The starting design was a 71-residue minibinder that laid two helices against small ribosomal subunit protein bS20 from a Candidatus Uhrbacteria bacterium.

The target sequence: MPNKANAWKALRQSEKRAARNTGIHEGISYLRRQYQKSIAAKDAAIATTAFRALQRALDRAAGKGILKANTVSRLKSRAMEKLQKLG

The starting binder: QQSEEDEELEDIYEEIVVAVRAIIAAVVAAQGGGEEAIEEEEEEYEEDLQEVRDQIRRFAEQQQQQEQQQQ

Nobody measured binding here; every structure and outcome was a computer prediction.

The binder's first helix pressed Ile16, Ala19, Val20 and Ile23 onto a hydrophobic patch around target Leu54. Its second helix offered acidic side chains to target Arg74, Arg78 and Lys82, then followed the target's loop from Gly65 to Lys68. Each variant was made from the best design so far, the template.

The first variant, p.Val27Ile/p.Ile56Thr, came out far behind in the prediction. The binder sat differently: position 27 left target Lys82 and Leu86 for Gln34 and Ile46, while the new Thr56 hydrogen-bonded to target Thr22. Either mutation could have caused the move.

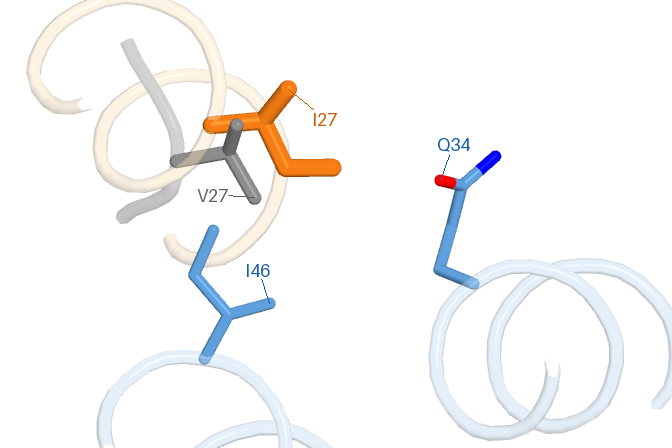
Here p.Val27Ile appears by target Gln34 and Ile46, with the template overlaid on the variant's pose, the old side chain gray, the new orange and the target blue. In every panel, a dashed line is a polar contact in that particular model; a bond that most other predictions lack is treated as absent in the text.

With p.Glu15Phe/p.Ala22Thr, the modelled interface improved. Position 15 gave up a salt bridge to target Arg60, but its ring added Ile24, Gly27, Leu31 and Ala53 to its contacts, a largely nonpolar surface that plausibly suited phenylalanine. Binder Thr22 hydrogen-bonded to the backbone of target Leu31 and reached Gln34 and Ala50. Both mutations entered the template.

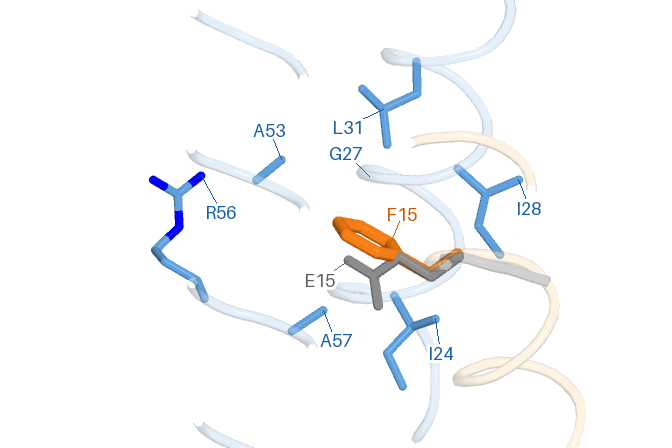
The p.Glu15Phe site is shown among target Ile24, Ile28, Leu31 and Ala57.

Next, p.Gln55Tyr/p.Phe59Leu was much less likely to bind, by the model. Binder Gln55 had hydrogen-bonded to target Thr71 and the Lys68 backbone, and tyrosine made neither bond. Leucine at 59 kept target Ile66 but lost Gly65. Together they probably loosened the hold on this loop.

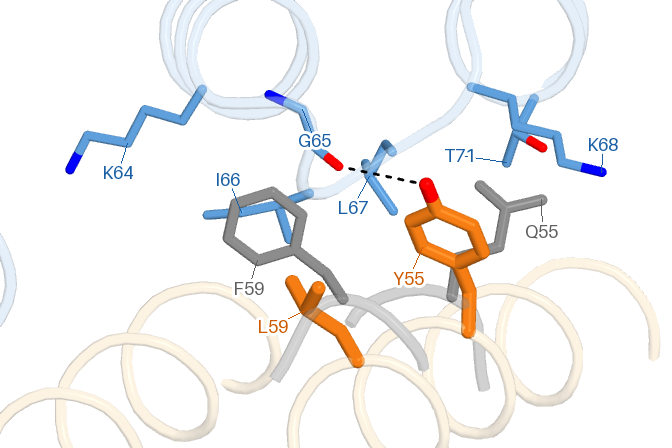
Mutations p.Gln55Tyr/p.Phe59Leu lie beside target Gly65, Ile66, Lys68 and Thr71.

Variant p.Glu8Asp/p.Val18Gln/p.Val27Arg/p.Gln55Phe was expected to be a far weaker binder. It could not be placed reliably, leaving only the old contacts as clues. Arginine at 27 would have brought positive charge near target Lys82, and phenylalanine at 55 could not supply glutamine's hydrogen bonds.

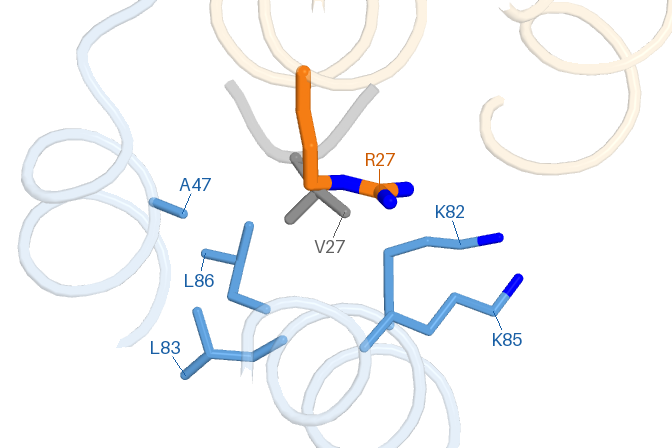
Laid onto the template's pose, p.Val27Arg is seen with target Lys82, Leu83 and Leu86.

The modelled interface deteriorated sharply with p.Ala25Phe/p.Val52Ala. Binder Ala25 had rested on target Tyr35, but phenylalanine found no stable partner. The pose shifted, and position 52 left target Leu67, only grazing Thr22 and Glu26. Too much bulk at one site or too little at the other may have been responsible.

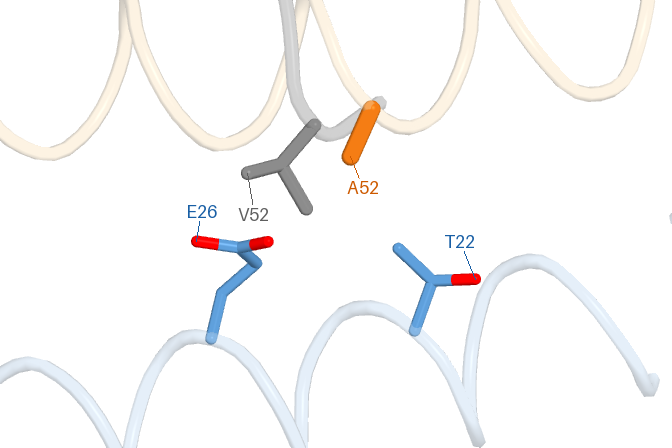
Target Thr22 and Glu26 accompany p.Val52Ala, with the template overlaid on the variant's pose.

The prediction put p.Glu4Asp/p.Ala26Ser/p.Glu44Phe/p.Phe59Pro far behind. Binder positions 4, 26 and 59 all lost their packing, and position 44 exchanged its salt bridge with target Lys82 for contacts with His25, Ile28, Leu67 and Leu75. Proline may also have disturbed the second helix.

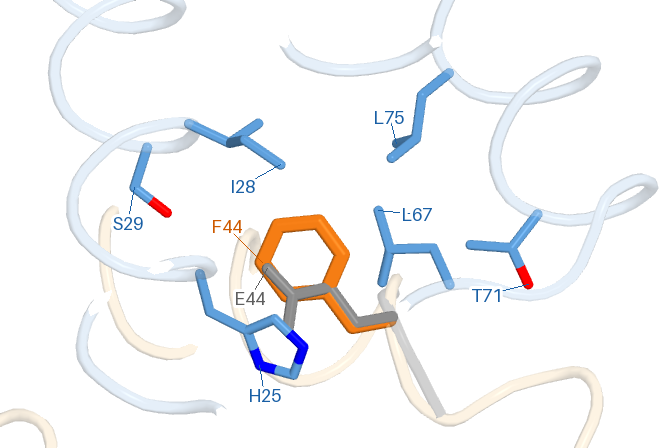
With the template superposed on the variant's pose, p.Glu44Phe appears near target His25, Ile28, Leu67 and Leu75.

Variant p.Tyr45Val/p.Val52Ile came out ahead in the prediction. Valine at 45 still touched target Leu75 and Arg78, though it lost Lys82 and a hydrogen bond to the Arg78 backbone. Isoleucine at 52 kept target Leu67 and added Thr71. Elsewhere, binder Ile24 and Val27 gained target Lys82 and Leu83, respectively, suggesting that the helices settled more snugly. The pair was carried forward.

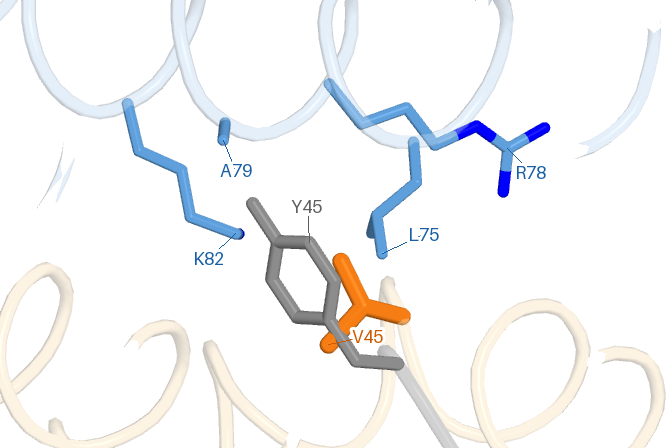
This view shows p.Tyr45Val with target Leu75, Arg78 and Lys82.

By the model, p.Leu9Val/p.Phe15Tyr/p.Ile16Asn/p.Ala26Lys made binding much less likely. No dependable pose emerged. All the replaced residues had lain on hydrophobic surface, position 16 on target Leu54 and Leu58, and position 26 on Ile46 and Ala47. Burying an amide or a charge there was probably costly.

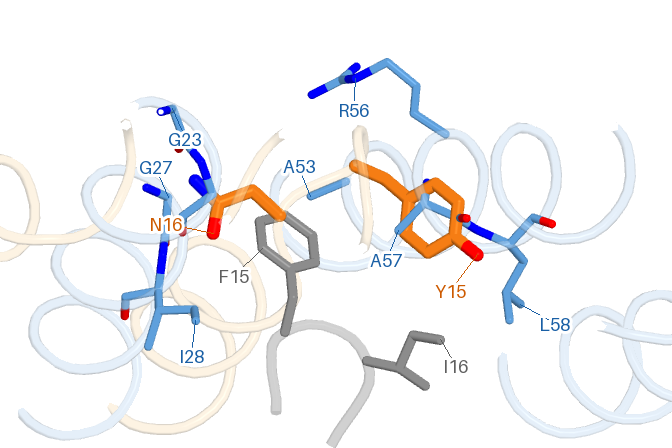
Mutations p.Phe15Tyr/p.Ile16Asn are laid onto the template's pose beside target Ile28, Ala57 and Leu58.

For p.Glu8Thr/p.Asp11Ile/p.Thr22Met/p.Ile24Pro, the modelled interface deteriorated greatly. Position 8 lost salt bridges to target Arg20 and Lys64, position 11 its hydrogen bond to His25, and position 22 its bond to the Leu31 backbone. Binder Pro24 still touched target Lys82, but proline lacks a backbone amide hydrogen and may have strained the helix.

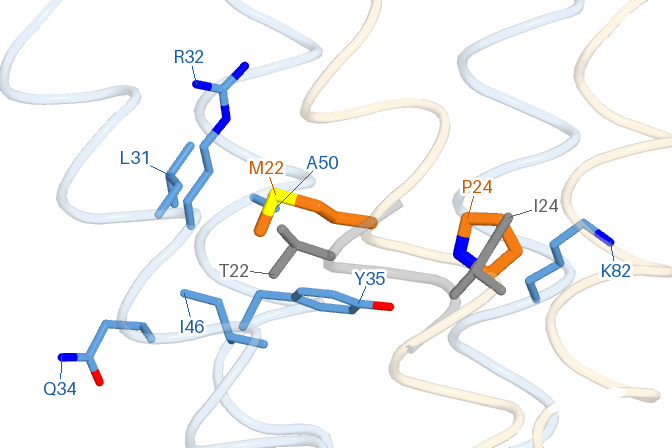
Target Leu31, Tyr35 and Lys82 are drawn around p.Thr22Met/p.Ile24Pro.

Then p.Glu8Lys/p.Val27Ile/p.Leu49Phe/p.Gln55Arg fell far behind in the prediction. Binder Lys8 formed no salt bridges and Phe49 found no lasting contact. Binder Arg55 kept a hydrogen bond to target Thr71 but sat close to Lys68, where repulsion was plausible. This time isoleucine at 27 retained valine's partners and added target Ala47.

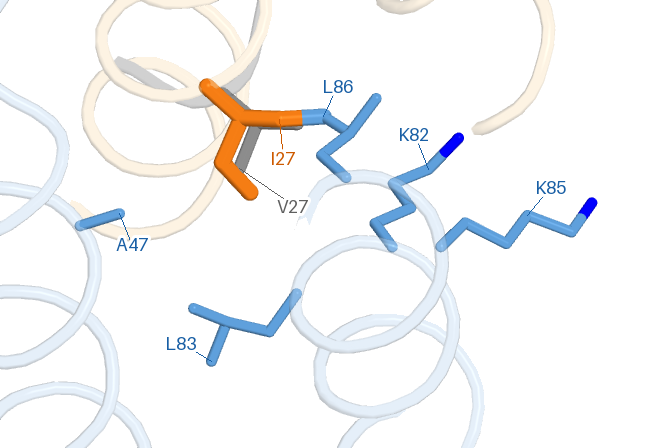
Here p.Val27Ile sits among target Ala47, Lys82, Leu83 and Leu86.

Variant p.Glu5Leu/p.Val18Met/p.Ala29Ile/p.Gln55Glu was expected to be a stronger binder. Position 5 lost its salt bridge to target Arg17, but the longer methionine reached Tyr35, and isoleucine nestled against Ser38, Ile39 and Lys42. Glutamate at 55 preserved the hydrogen bonds to target Thr71 and the Lys68 backbone, and its charge may have suited that lysine. All four joined the template, their separate contributions unknown.

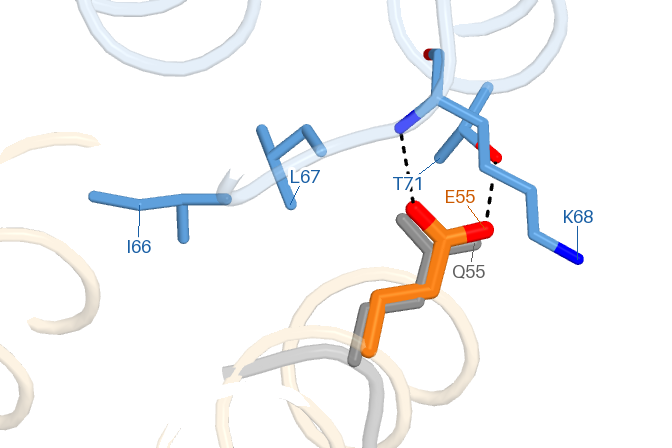
The p.Gln55Glu site faces target Leu67, Lys68 and Thr71.

With p.Leu9Ile/p.Phe15Tyr/p.Ile52Val/p.Ile56Arg, predicted binding became far less likely. The ring at 15 lost target Gly27, Ile28, Leu31 and Ala53, lying against Arg56 and Ala57. Position 52 abandoned target Leu67, Thr71 and Leu75 for Glu26, while positions 9 and 56 met target Arg20 and Thr22. So broad a rearrangement could not be pinned on one mutation.

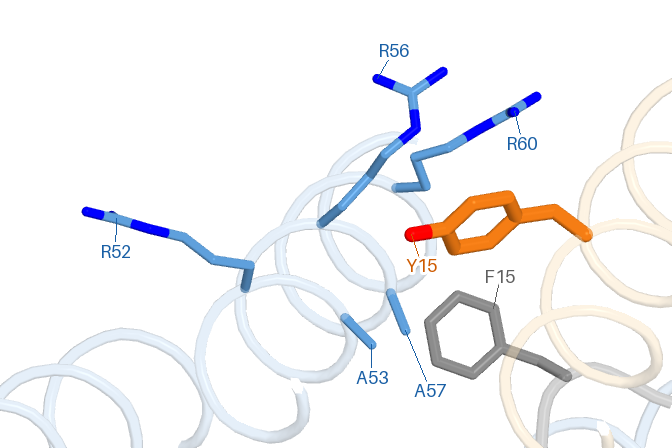
Target Arg56 and Ala57 flank p.Phe15Tyr, with the template overlaid on the variant's pose.

Variant p.Glu40Arg/p.Phe59Tyr came out about level in the prediction, and the template stayed. Position 40 had no regular partner before or after, and tyrosine covered target Gly65 and Ile66 as phenylalanine had. Apparently either ring served.

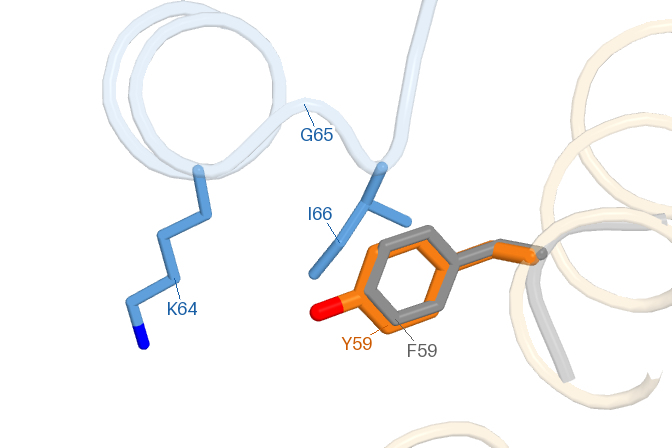
Mutation p.Phe59Tyr is drawn with target Lys64, Gly65 and Ile66.

The modelled interface was about as good with p.Asp11Ala/p.Glu55Gln, which was not kept. Alanine lost the hydrogen bond to target His25 but still touched Ile24, and glutamine bonded to the same partners as glutamate. Hydrogen bonding at 55 therefore seemed to matter more than negative charge.

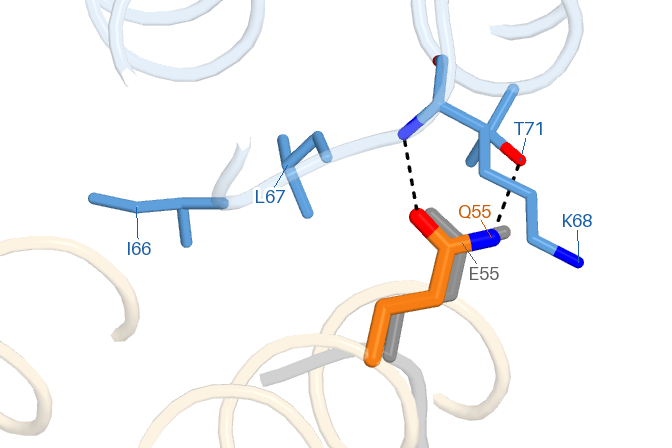
This close-up shows p.Glu55Gln beside target Leu67, Lys68 and Thr71.

By the model, p.Glu8Gln/p.Met18Leu was about as likely to bind as the template, which remained in place. Position 8 lost its salt bridge to target Lys64, and leucine held Leu31 and Arg32 while trading Tyr35 for Ile28. That bridge looked dispensable.

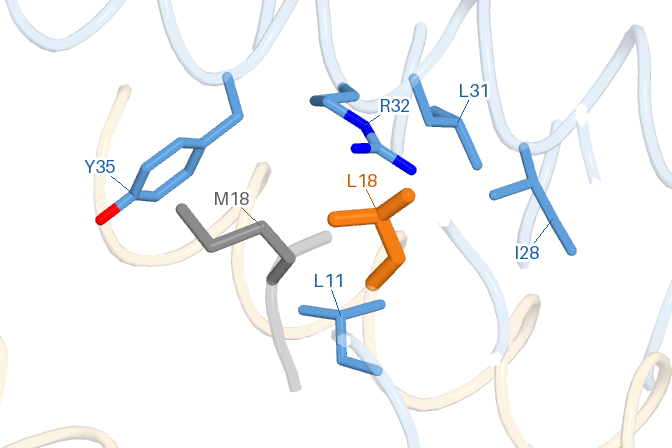
Target Ile28, Leu31, Arg32 and Tyr35 surround p.Met18Leu.

Expected binding hardly changed with p.Glu8Arg/p.Ile16Leu, so neither mutation was adopted. Arginine gave up the bridge to target Lys64 and approached the like-charged Arg20. Leucine kept target Leu58 and swapped Leu54 for Ala57, presumably preserving enough hydrophobic packing.

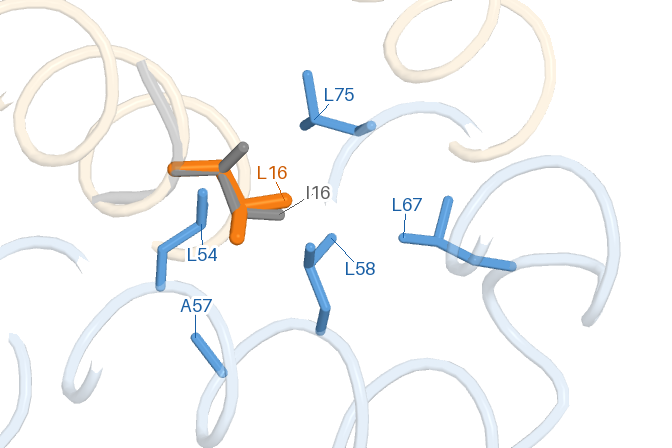
Here p.Ile16Leu appears with target Leu54, Ala57 and Leu58.

The best design overall was thus p.Glu5Leu/p.Glu15Phe/p.Val18Met/p.Ala22Thr/p.Ala29Ile/p.Tyr45Val/p.Val52Ile/p.Gln55Glu. It came out far ahead of the start in the prediction, with a confidently modelled interface.

Its sequence: QQSELDEELEDIYEFIVMAVRTIIAAVVIAQGGGEEAIEEEEEEVEEDLQEIRDEIRRFAEQQQQQEQQQQ

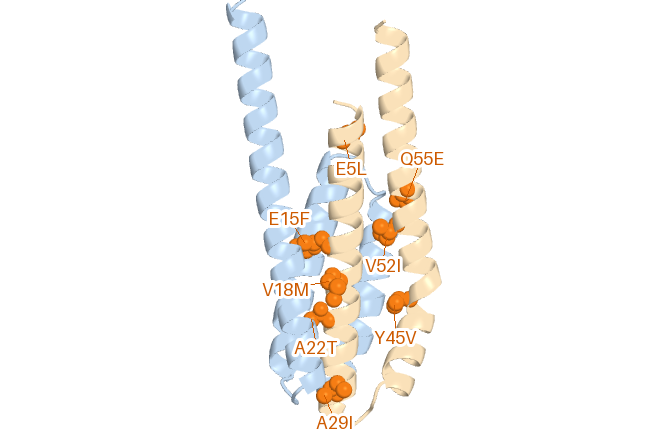
The whole complex shows the target in pale blue, the binder in pale orange and the side chains changed from the start as orange spheres.

What the predictions favored, then, was a largely hydrophobic face on the first helix: phenylalanine at 15 against target Ile28 and Leu31, aliphatic side chains at 16, 19, 20 and 23 around target Leu54, methionine or leucine at 18, and isoleucine at 29. Threonine at 22 added a hydrogen bond to the target's backbone, while 25 and 26 stayed small. On the second helix, they favored valine at 45 paired with isoleucine at 52, acids at 41, 44 and 48 facing target Arg78 and Lys82, glutamine or glutamate at 55 for target Lys68 and Thr71, and an aromatic ring at 59. Binder positions 8, 11 and 40 appeared more forgiving.

Because mutations always came in groups, the things to avoid remained inferences: proline within the helices, polar or charged residues on the hydrophobic patches, tyrosine at 15, bulk at 25, and aromatic or positive side chains at 55.